A methionine on a helix of this target, a nucleotide pyrophosphohydrolase from Clostridium, offers a greasy patch amid asparagines and acidic side chains. A 72-residue minibinder lays two helices across it. All structures and binding effects here are predictions from computer models, not measurements.

Target sequence: MNIKELTQKSYQNSNEKGFWEDWEEIKGSDKYKAIEIKTSEAEEDLINNAIGNRLMLITDEVSEAHEALRKKDYDNFKEELADIVIRVASLAGGLNIDLDKEIQKKILKNRKRPYKHNKAF

Starting binder sequence: NKESRRDRRVKRLRRQAKRYRDLLQKSNLAVARLEKSPDRNSPATKKLIKKYKKLNKKYHARAMKVHAKLFQ

Backbone model:
Amino acid sequence: MNIKELTQKSYQNSNEKGFWEDWEEIKGSDKYKAIEIKTSEAEEDLINNAIGNRLMLITDEVSEAHEALRKKDYDNFKEELADIVIRVASLAGGLNIDLDKEIQKKILKNRKRPYKHNKAF
Amino acid sequence: NKESRRDRRVKRLRRQAKRYRDLLQKSNLAVARLEKSPDRNSPATKKLIKKYKKLNKKYHARAMKVHAKLFQ
Repeated sequence: MNIKELTQKSYQNSNEKGFWEDWEEIKGSDKYKAIEIKTSEAEEDLINNAIGNRLMLITDEVSEAHEALRKKDYDNFKEELADIVIRVASLAGGLNIDLDKEIQKKILKNRKRPYKHNKAF
Repeated sequence: NKESRRDRRVKRLRRQAKRYRDLLQKSNLAVARLEKSPDRNSPATKKLIKKYKKLNKKYHARAMKVHAKLFQ
């Protein structure tokens, strides 16, 4: 499974479970494009809160992985790493981010880093 | 013991975190639907929009606080 397929499947599953209902109401559909929804400070807040809520879900998965490691529950730790990746891919899919392209760009950028520099990444 | 108390604290915080994420999504959805309704410019609908925006902001702040506690 490639990144584009992972992104599409992860988003599709979360969308089928209703997790994107608020986002779709904020963004609107092609059917409602004749109704101008202009970006205002209020719309930006709703957009940022919807994205932020999904970021908080990702941090919840990270905290689960951390707790699993602390308990030496390595099977659950591995599962939580998969959950983190799936949640990130779902978010990218919902925002129409070409995650594969962004990852490839970042990998190339990281390969140019000096050996043993002080930065973690 | 300390381990059992931590486990109960983490479980409680995760339930609270999910609850506030759900409330945040519901209030987000309510505002979005009201702002798209045919009567969105009526005084009654504007007042209702303002009420749900205030709730949304409250739930967001509470959700952030609970999620931060999960790392303590």

That methionine is the target's M56. Every substitution below is in the binder, and each mutant is compared with the working design, the best one so far.

Is the R21A, Q25V mutant predicted to outperform the starting design? No, it underperforms and is dropped. Binder R21 touches target N53, M56 and L57 and forms a salt bridge with D60, while binder Q25 hydrogen-bonds to target D22 and the F19 backbone. Short nonpolar side chains cannot supply those polar links, though the mutant's placement is too uncertain to blame either substitution.

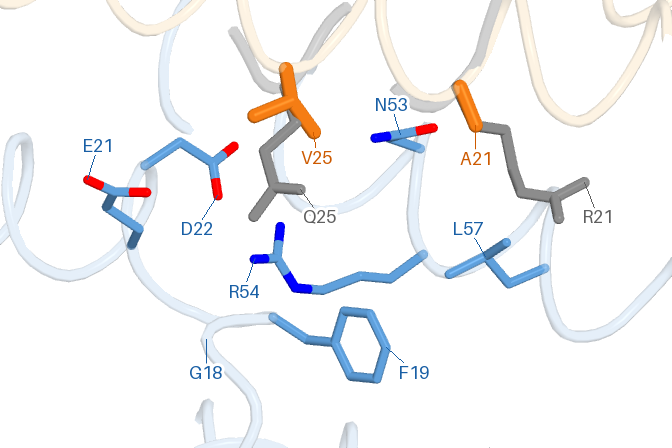
R21A and Q25V near target F19, D22, N53 and L57, with old side chains gray, new ones orange and target residues blue. Here and below, any dashes link polar atoms that lie close in one sampled model; some don't hold up in repeat predictions, and the text doesn't count them.

Would E35R disrupt predicted binding? No, binding looks undisturbed. The glutamate only grazes target L46, whereas arginine pairs with target E43. Meanwhile binder R21 loses its salt bridge to target D60, which may offset the gain. The working design stays as it is.

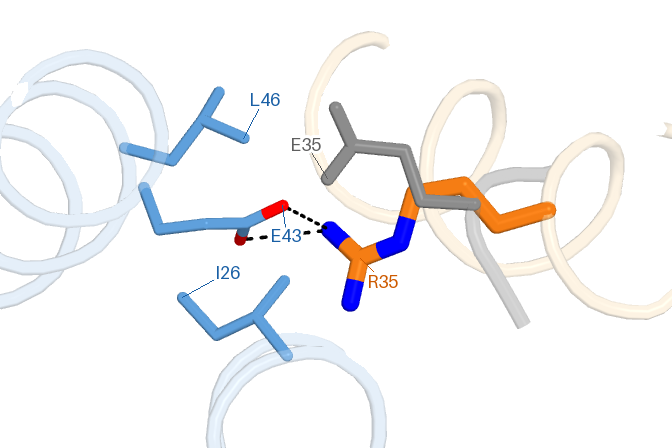
E35R with target I26, E43 and L46.

Should I prioritize L29Q with V31G when choosing which binders to make? No, predicted binding falls steeply. Binder L29 rests against target D22 and E25, and binder V31 against target L46. The mutant has no reliable modelled position. Both substitutions remove hydrophobic surface, and glycine may also loosen the helix.

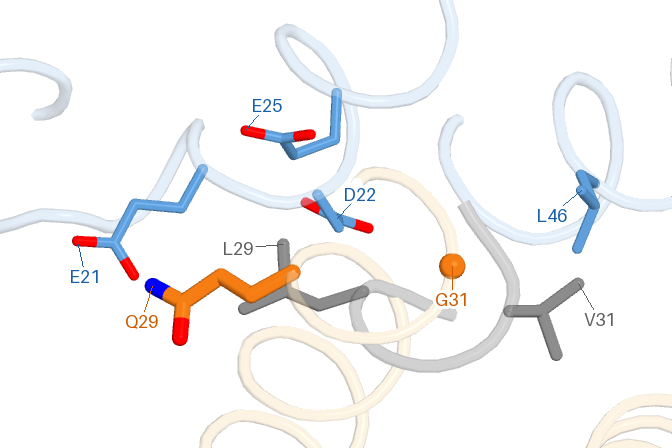
L29Q and V31G, laid onto the earlier design's pose, near target D22, E25 and L46.

Does R33H beat the working design in predicted binding? No, it does worse. The arginine lies along target E25 and forms a salt bridge with it. Histidine is shorter and mostly neutral, so it probably cannot keep that pairing, although its contacts cannot be modelled with confidence.

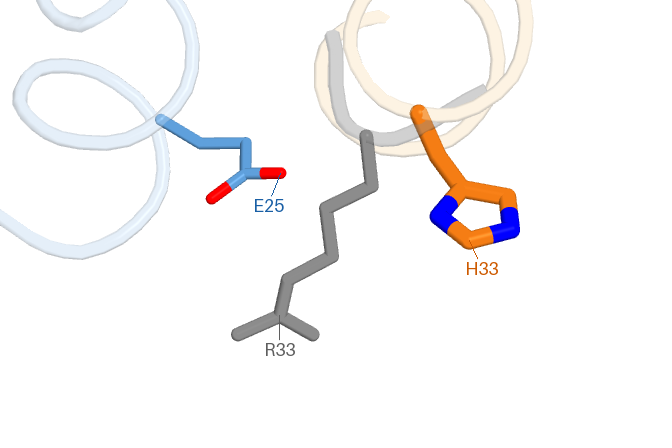
R33H beside target E25.

Would L29F with K36H be expected to disrupt binding? Yes, it suffers. Binder L29 leans on target D22 and E25, and binder K36 engages both the charge and the backbone of E25. No dependable arrangement emerges for the mutant. A crowding ring at 29, a missing charge at 36, or both could be responsible.

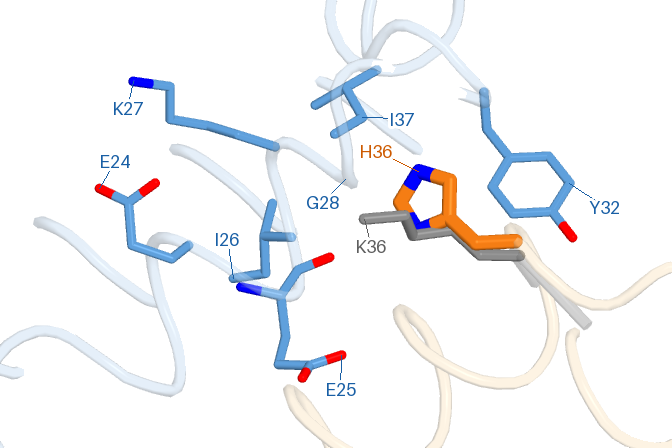
K36H near target E24, E25 and I26.

Is A32I worth prioritizing? No, predicted binding falls. The alanine sits against target E25 and I26, where a larger, branched side chain may not fit. That remains an inference, since the model cannot place this mutant firmly.

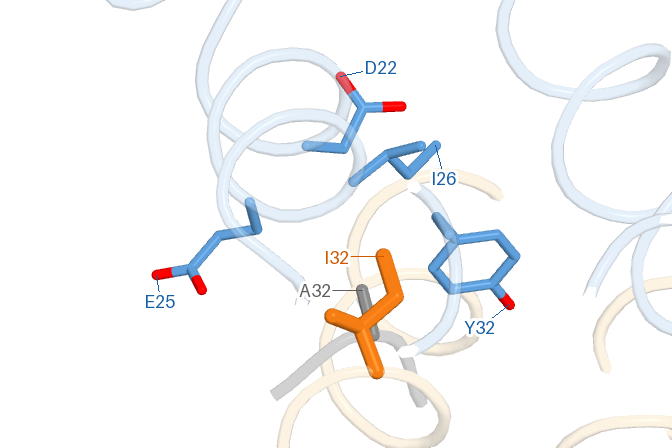
A32I among target D22, E25, I26 and Y32.

Is the N28D, F71Y mutant expected to outperform the working design? No, it underperforms. Binder N28 hydrogen-bonds to target D22 and the L46 backbone; aspartate turns to target N49 and N53 instead. Tyrosine keeps the packing of binder F71 on target V62 and S63 and adds bonds to the T59 backbone and R70. Elsewhere, binder R21 and Q25 lose hydrogen bonds. An added negative charge may suit this acidic surface poorly, but neither substitution is tested alone.

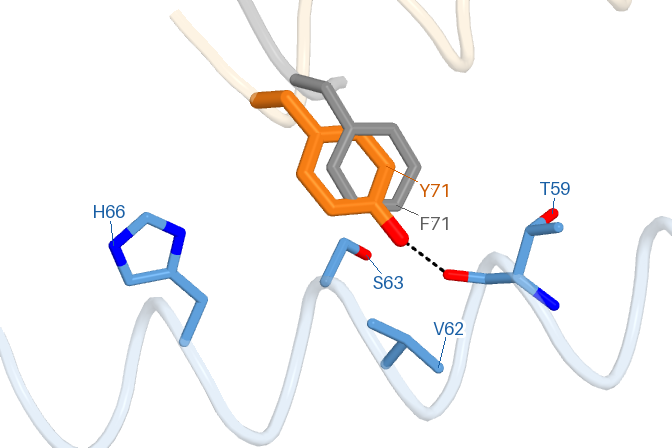
F71Y with target T59, V62, S63 and H66.

Would L24K disrupt binding in the model? No, it greatly enhances it, and this mutant becomes the working design. Leucine simply rests on target N53. Lysine lays its carbon chain on target M56 and hydrogen-bonds to the N49 backbone, so it seems to suit a spot that is both greasy and polar. Binder N28 also picks up target N49, and binder A32 reaches target L46. These gains apparently outweigh losses that include the salt bridge from binder R21 to target D60.

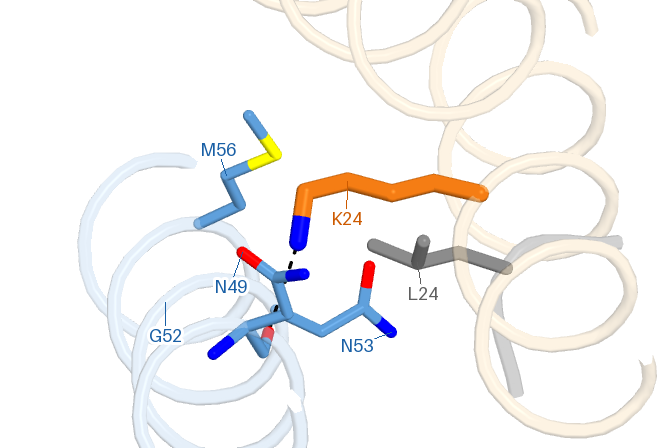
L24K with target N49, G52, N53 and M56.

Should R14I be a priority? No, predicted binding drops. The arginine forms a salt bridge with target D60 and lies against E64, while isoleucine scarcely reaches E64. Binder K18 steps in to pair with that glutamate, but binder D7 loses target K71, and binder H60 and A63 leave target M56. This acidic patch appears to favor a long, positive side chain.

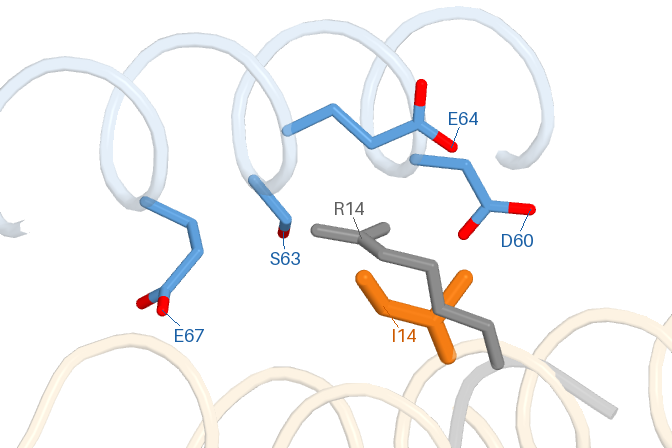
R14I facing target D60, S63, E64 and E67.

Does N28S outperform the working design in the predictions? No, it does far worse. The asparagine now nestles against target L46 and N49, hydrogen-bonding to the backbone of the first and also to the second. Serine is probably too short to span them, though the mutant's position is unresolved.

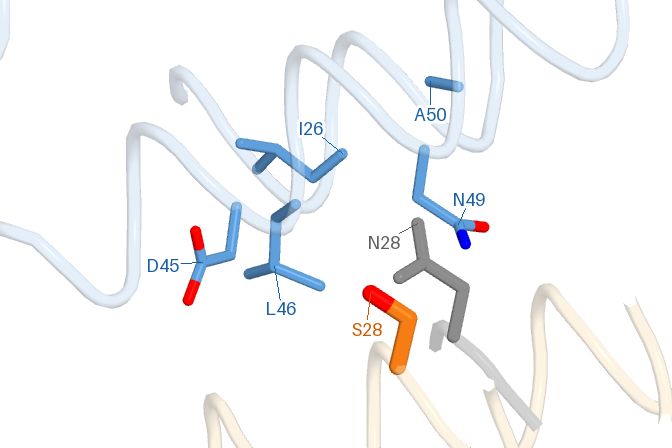
N28S near target D45, L46, N49 and A50.

Would M64L disturb predicted binding? No, it looks about the same. Leucine touches target M56 just as the binder's methionine does, suggesting that either hydrophobic side chain serves. The substitution is not carried forward.

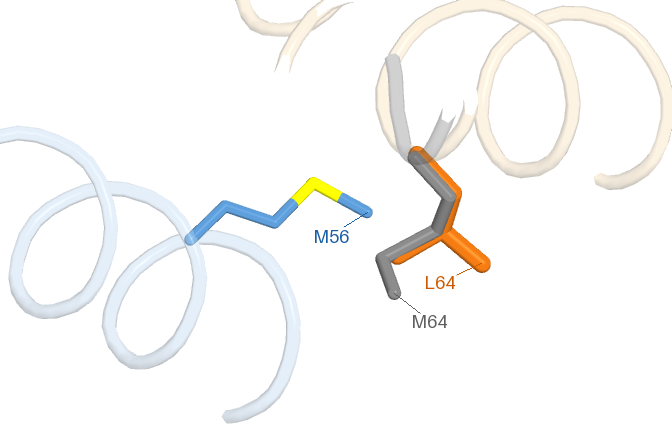
M64L against target M56.

Should I prioritize R40P? There is no particular reason to, as predicted binding is essentially unchanged. Position 40 lies in the binder's loop, where neither arginine nor proline keeps a steady hold on the target. The arginine stays.

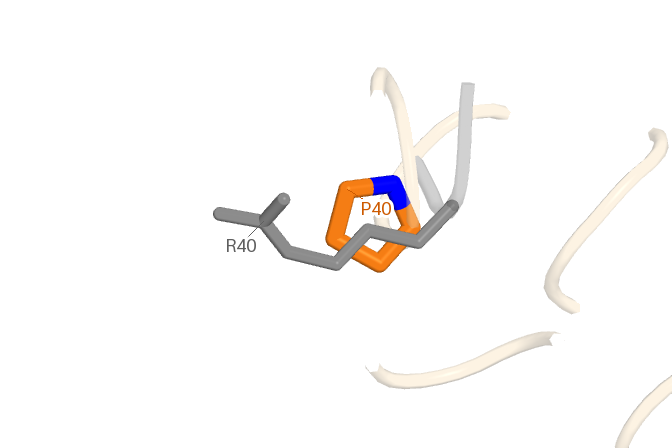
R40P, with no target residue close enough to be drawn.

Is F71W predicted to bind better than the working design? No, it underperforms. Tryptophan meets target V62, S63 and H66, as phenylalanine does, but binder H67 loses its packing on target M56 and T59. The larger ring may nudge the neighboring helical turn away.

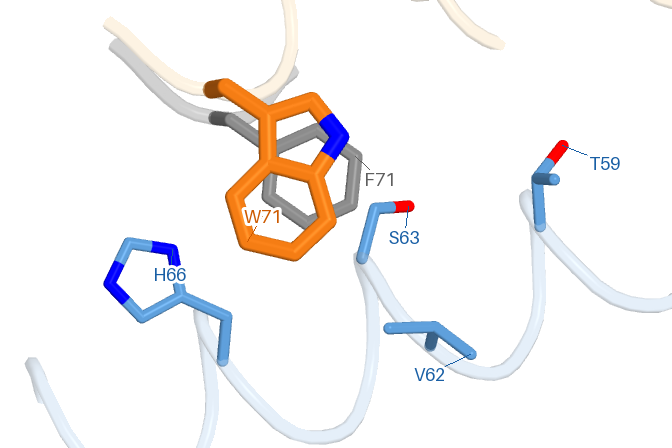
F71W with target T59, V62, S63 and H66.

Would H67F disrupt modelled binding? No, it enhances it, and the substitution joins L24K in the working design. Both rings pack on target M56, T59 and D60, so the likely advantage is a more hydrophobic ring beside the methionine. Binder K24 also gains contact with target N53, while binder M64 slips away from target M56.

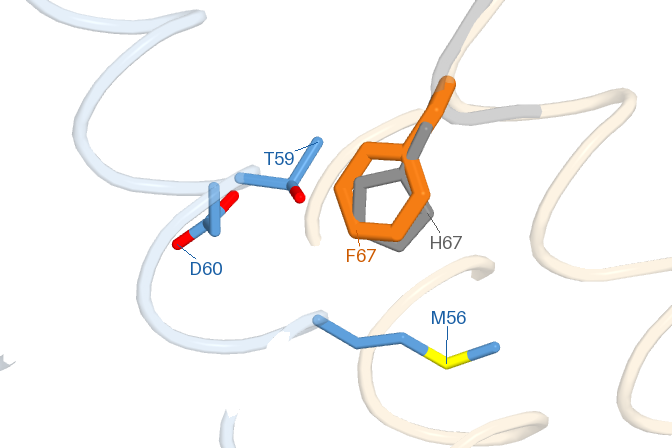
H67F against target M56, T59 and D60.

Does R6V with R14A deserve priority? No, predicted binding falls sharply. Binder R6 forms a salt bridge with target E67 and lies against R70 despite their like charges; binder R14 pairs with target D60 and E64. Valine only brushes E67, and alanine makes no lasting contact. Binder R21 regains target D60, evidently without making up the loss. Stripping positive charge from opposite this acidic stretch is the probable cause, though the share due to R6V is unknown.

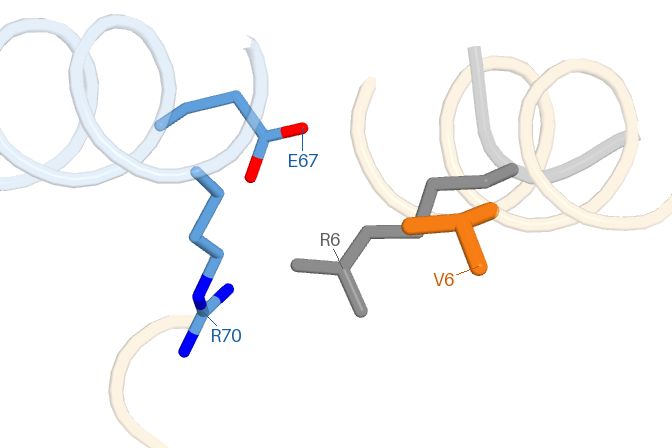
R6V near target E67 and R70.

Is Q72E expected to outperform the working design? No, they perform alike, and the glutamine stays. At the binder's very end, glutamine has no stable partner and glutamate merely skims target H66, so the position seems to contribute little.

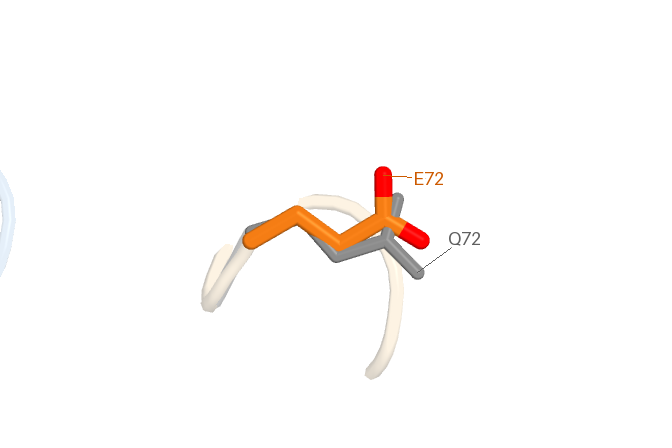
Q72E, with no target residue near enough to appear.

Would E35Y with M64F disrupt predicted binding? No, binding improves, and both enter the working design. Binder E35 hardly reaches target A42 and L46, whereas tyrosine packs on both. Binder M64 by now only grazes target M56, and phenylalanine restores that contact. Each ring plausibly covers exposed hydrophobic surface, but the credit cannot be divided between them.

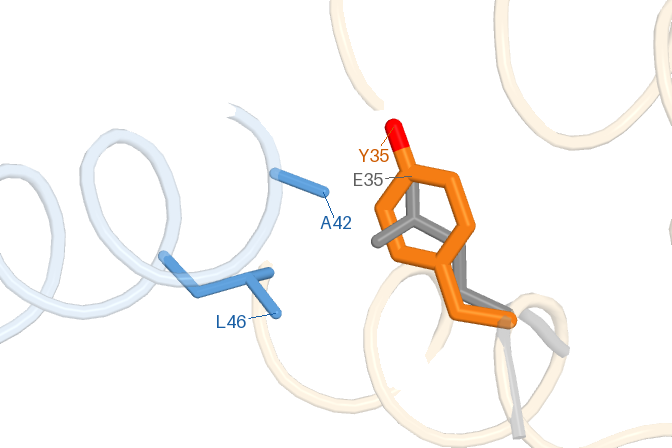
E35Y against target A42 and L46.

Should I put A63K high on the list to make? No, predicted binding falls a long way. The alanine sits directly against target M56, and the mutant finds no trustworthy position. A long, charged side chain probably has no room here, even though lysine is favored beside the same methionine at binder position 24.

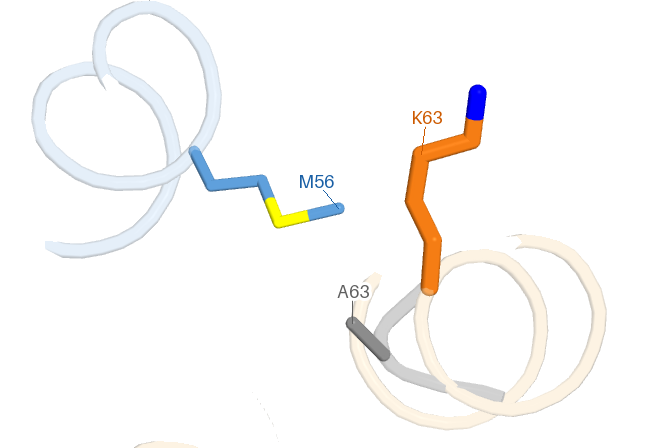
A63K, laid onto the earlier design's pose, beside target M56.

The best design overall carries L24K, E35Y, M64F and H67F. It is predicted to bind far better than the starting design, and its interface is modelled with confidence.

Final binder sequence: NKESRRDRRVKRLRRQAKRYRDLKQKSNLAVARLYKSPDRNSPATKKLIKKYKKLNKKYHARAFKVFAKLFQ

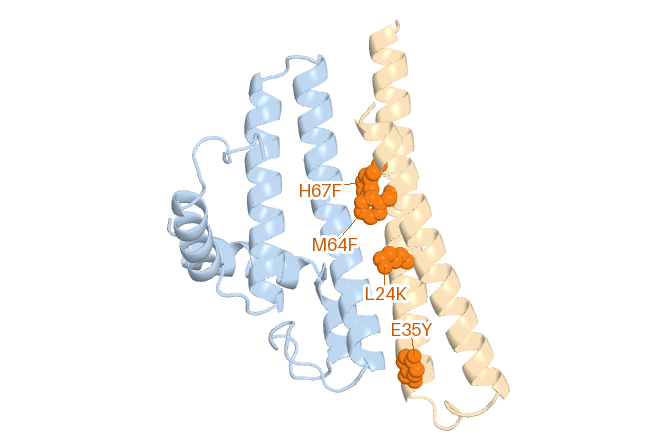
The whole final complex, with the target pale blue, the binder pale orange and side chains that differ from the start as orange spheres.

The predictions favor a binder that surrounds target M56 with closely fitted carbon. Binder R21, K24, H60, A63, F64 and F67 all touch it. Position 67 does better with phenylalanine than histidine, position 64 accepts several hydrophobic side chains, and position 63 is best left small. Lysine at 24 gives the largest predicted gain, apparently by combining packing with a hydrogen bond to the target's N49 backbone.

Around target L46 and N49, the models favor asparagine at binder position 28, with V31, a small A32 and Y35 covering the leucine, although the tyrosine's benefit is seen only together with F64. At the other end, phenylalanine at binder position 71 fits target V62, S63 and H66, and does better than tryptophan.

The target's acidic flanks appear to want long, positive partners: binder R14 for target D60 and E64, and binder R33 for target E25. Binder R6, R21, Q25, L29 and K36 also look worth keeping, though they are only changed in pairs. The predictions argue against removing those positive charges, shortening N28, or crowding positions 32, 63 and 71, and they show little to gain from the substitutions tried in the loop or at the binder's tip.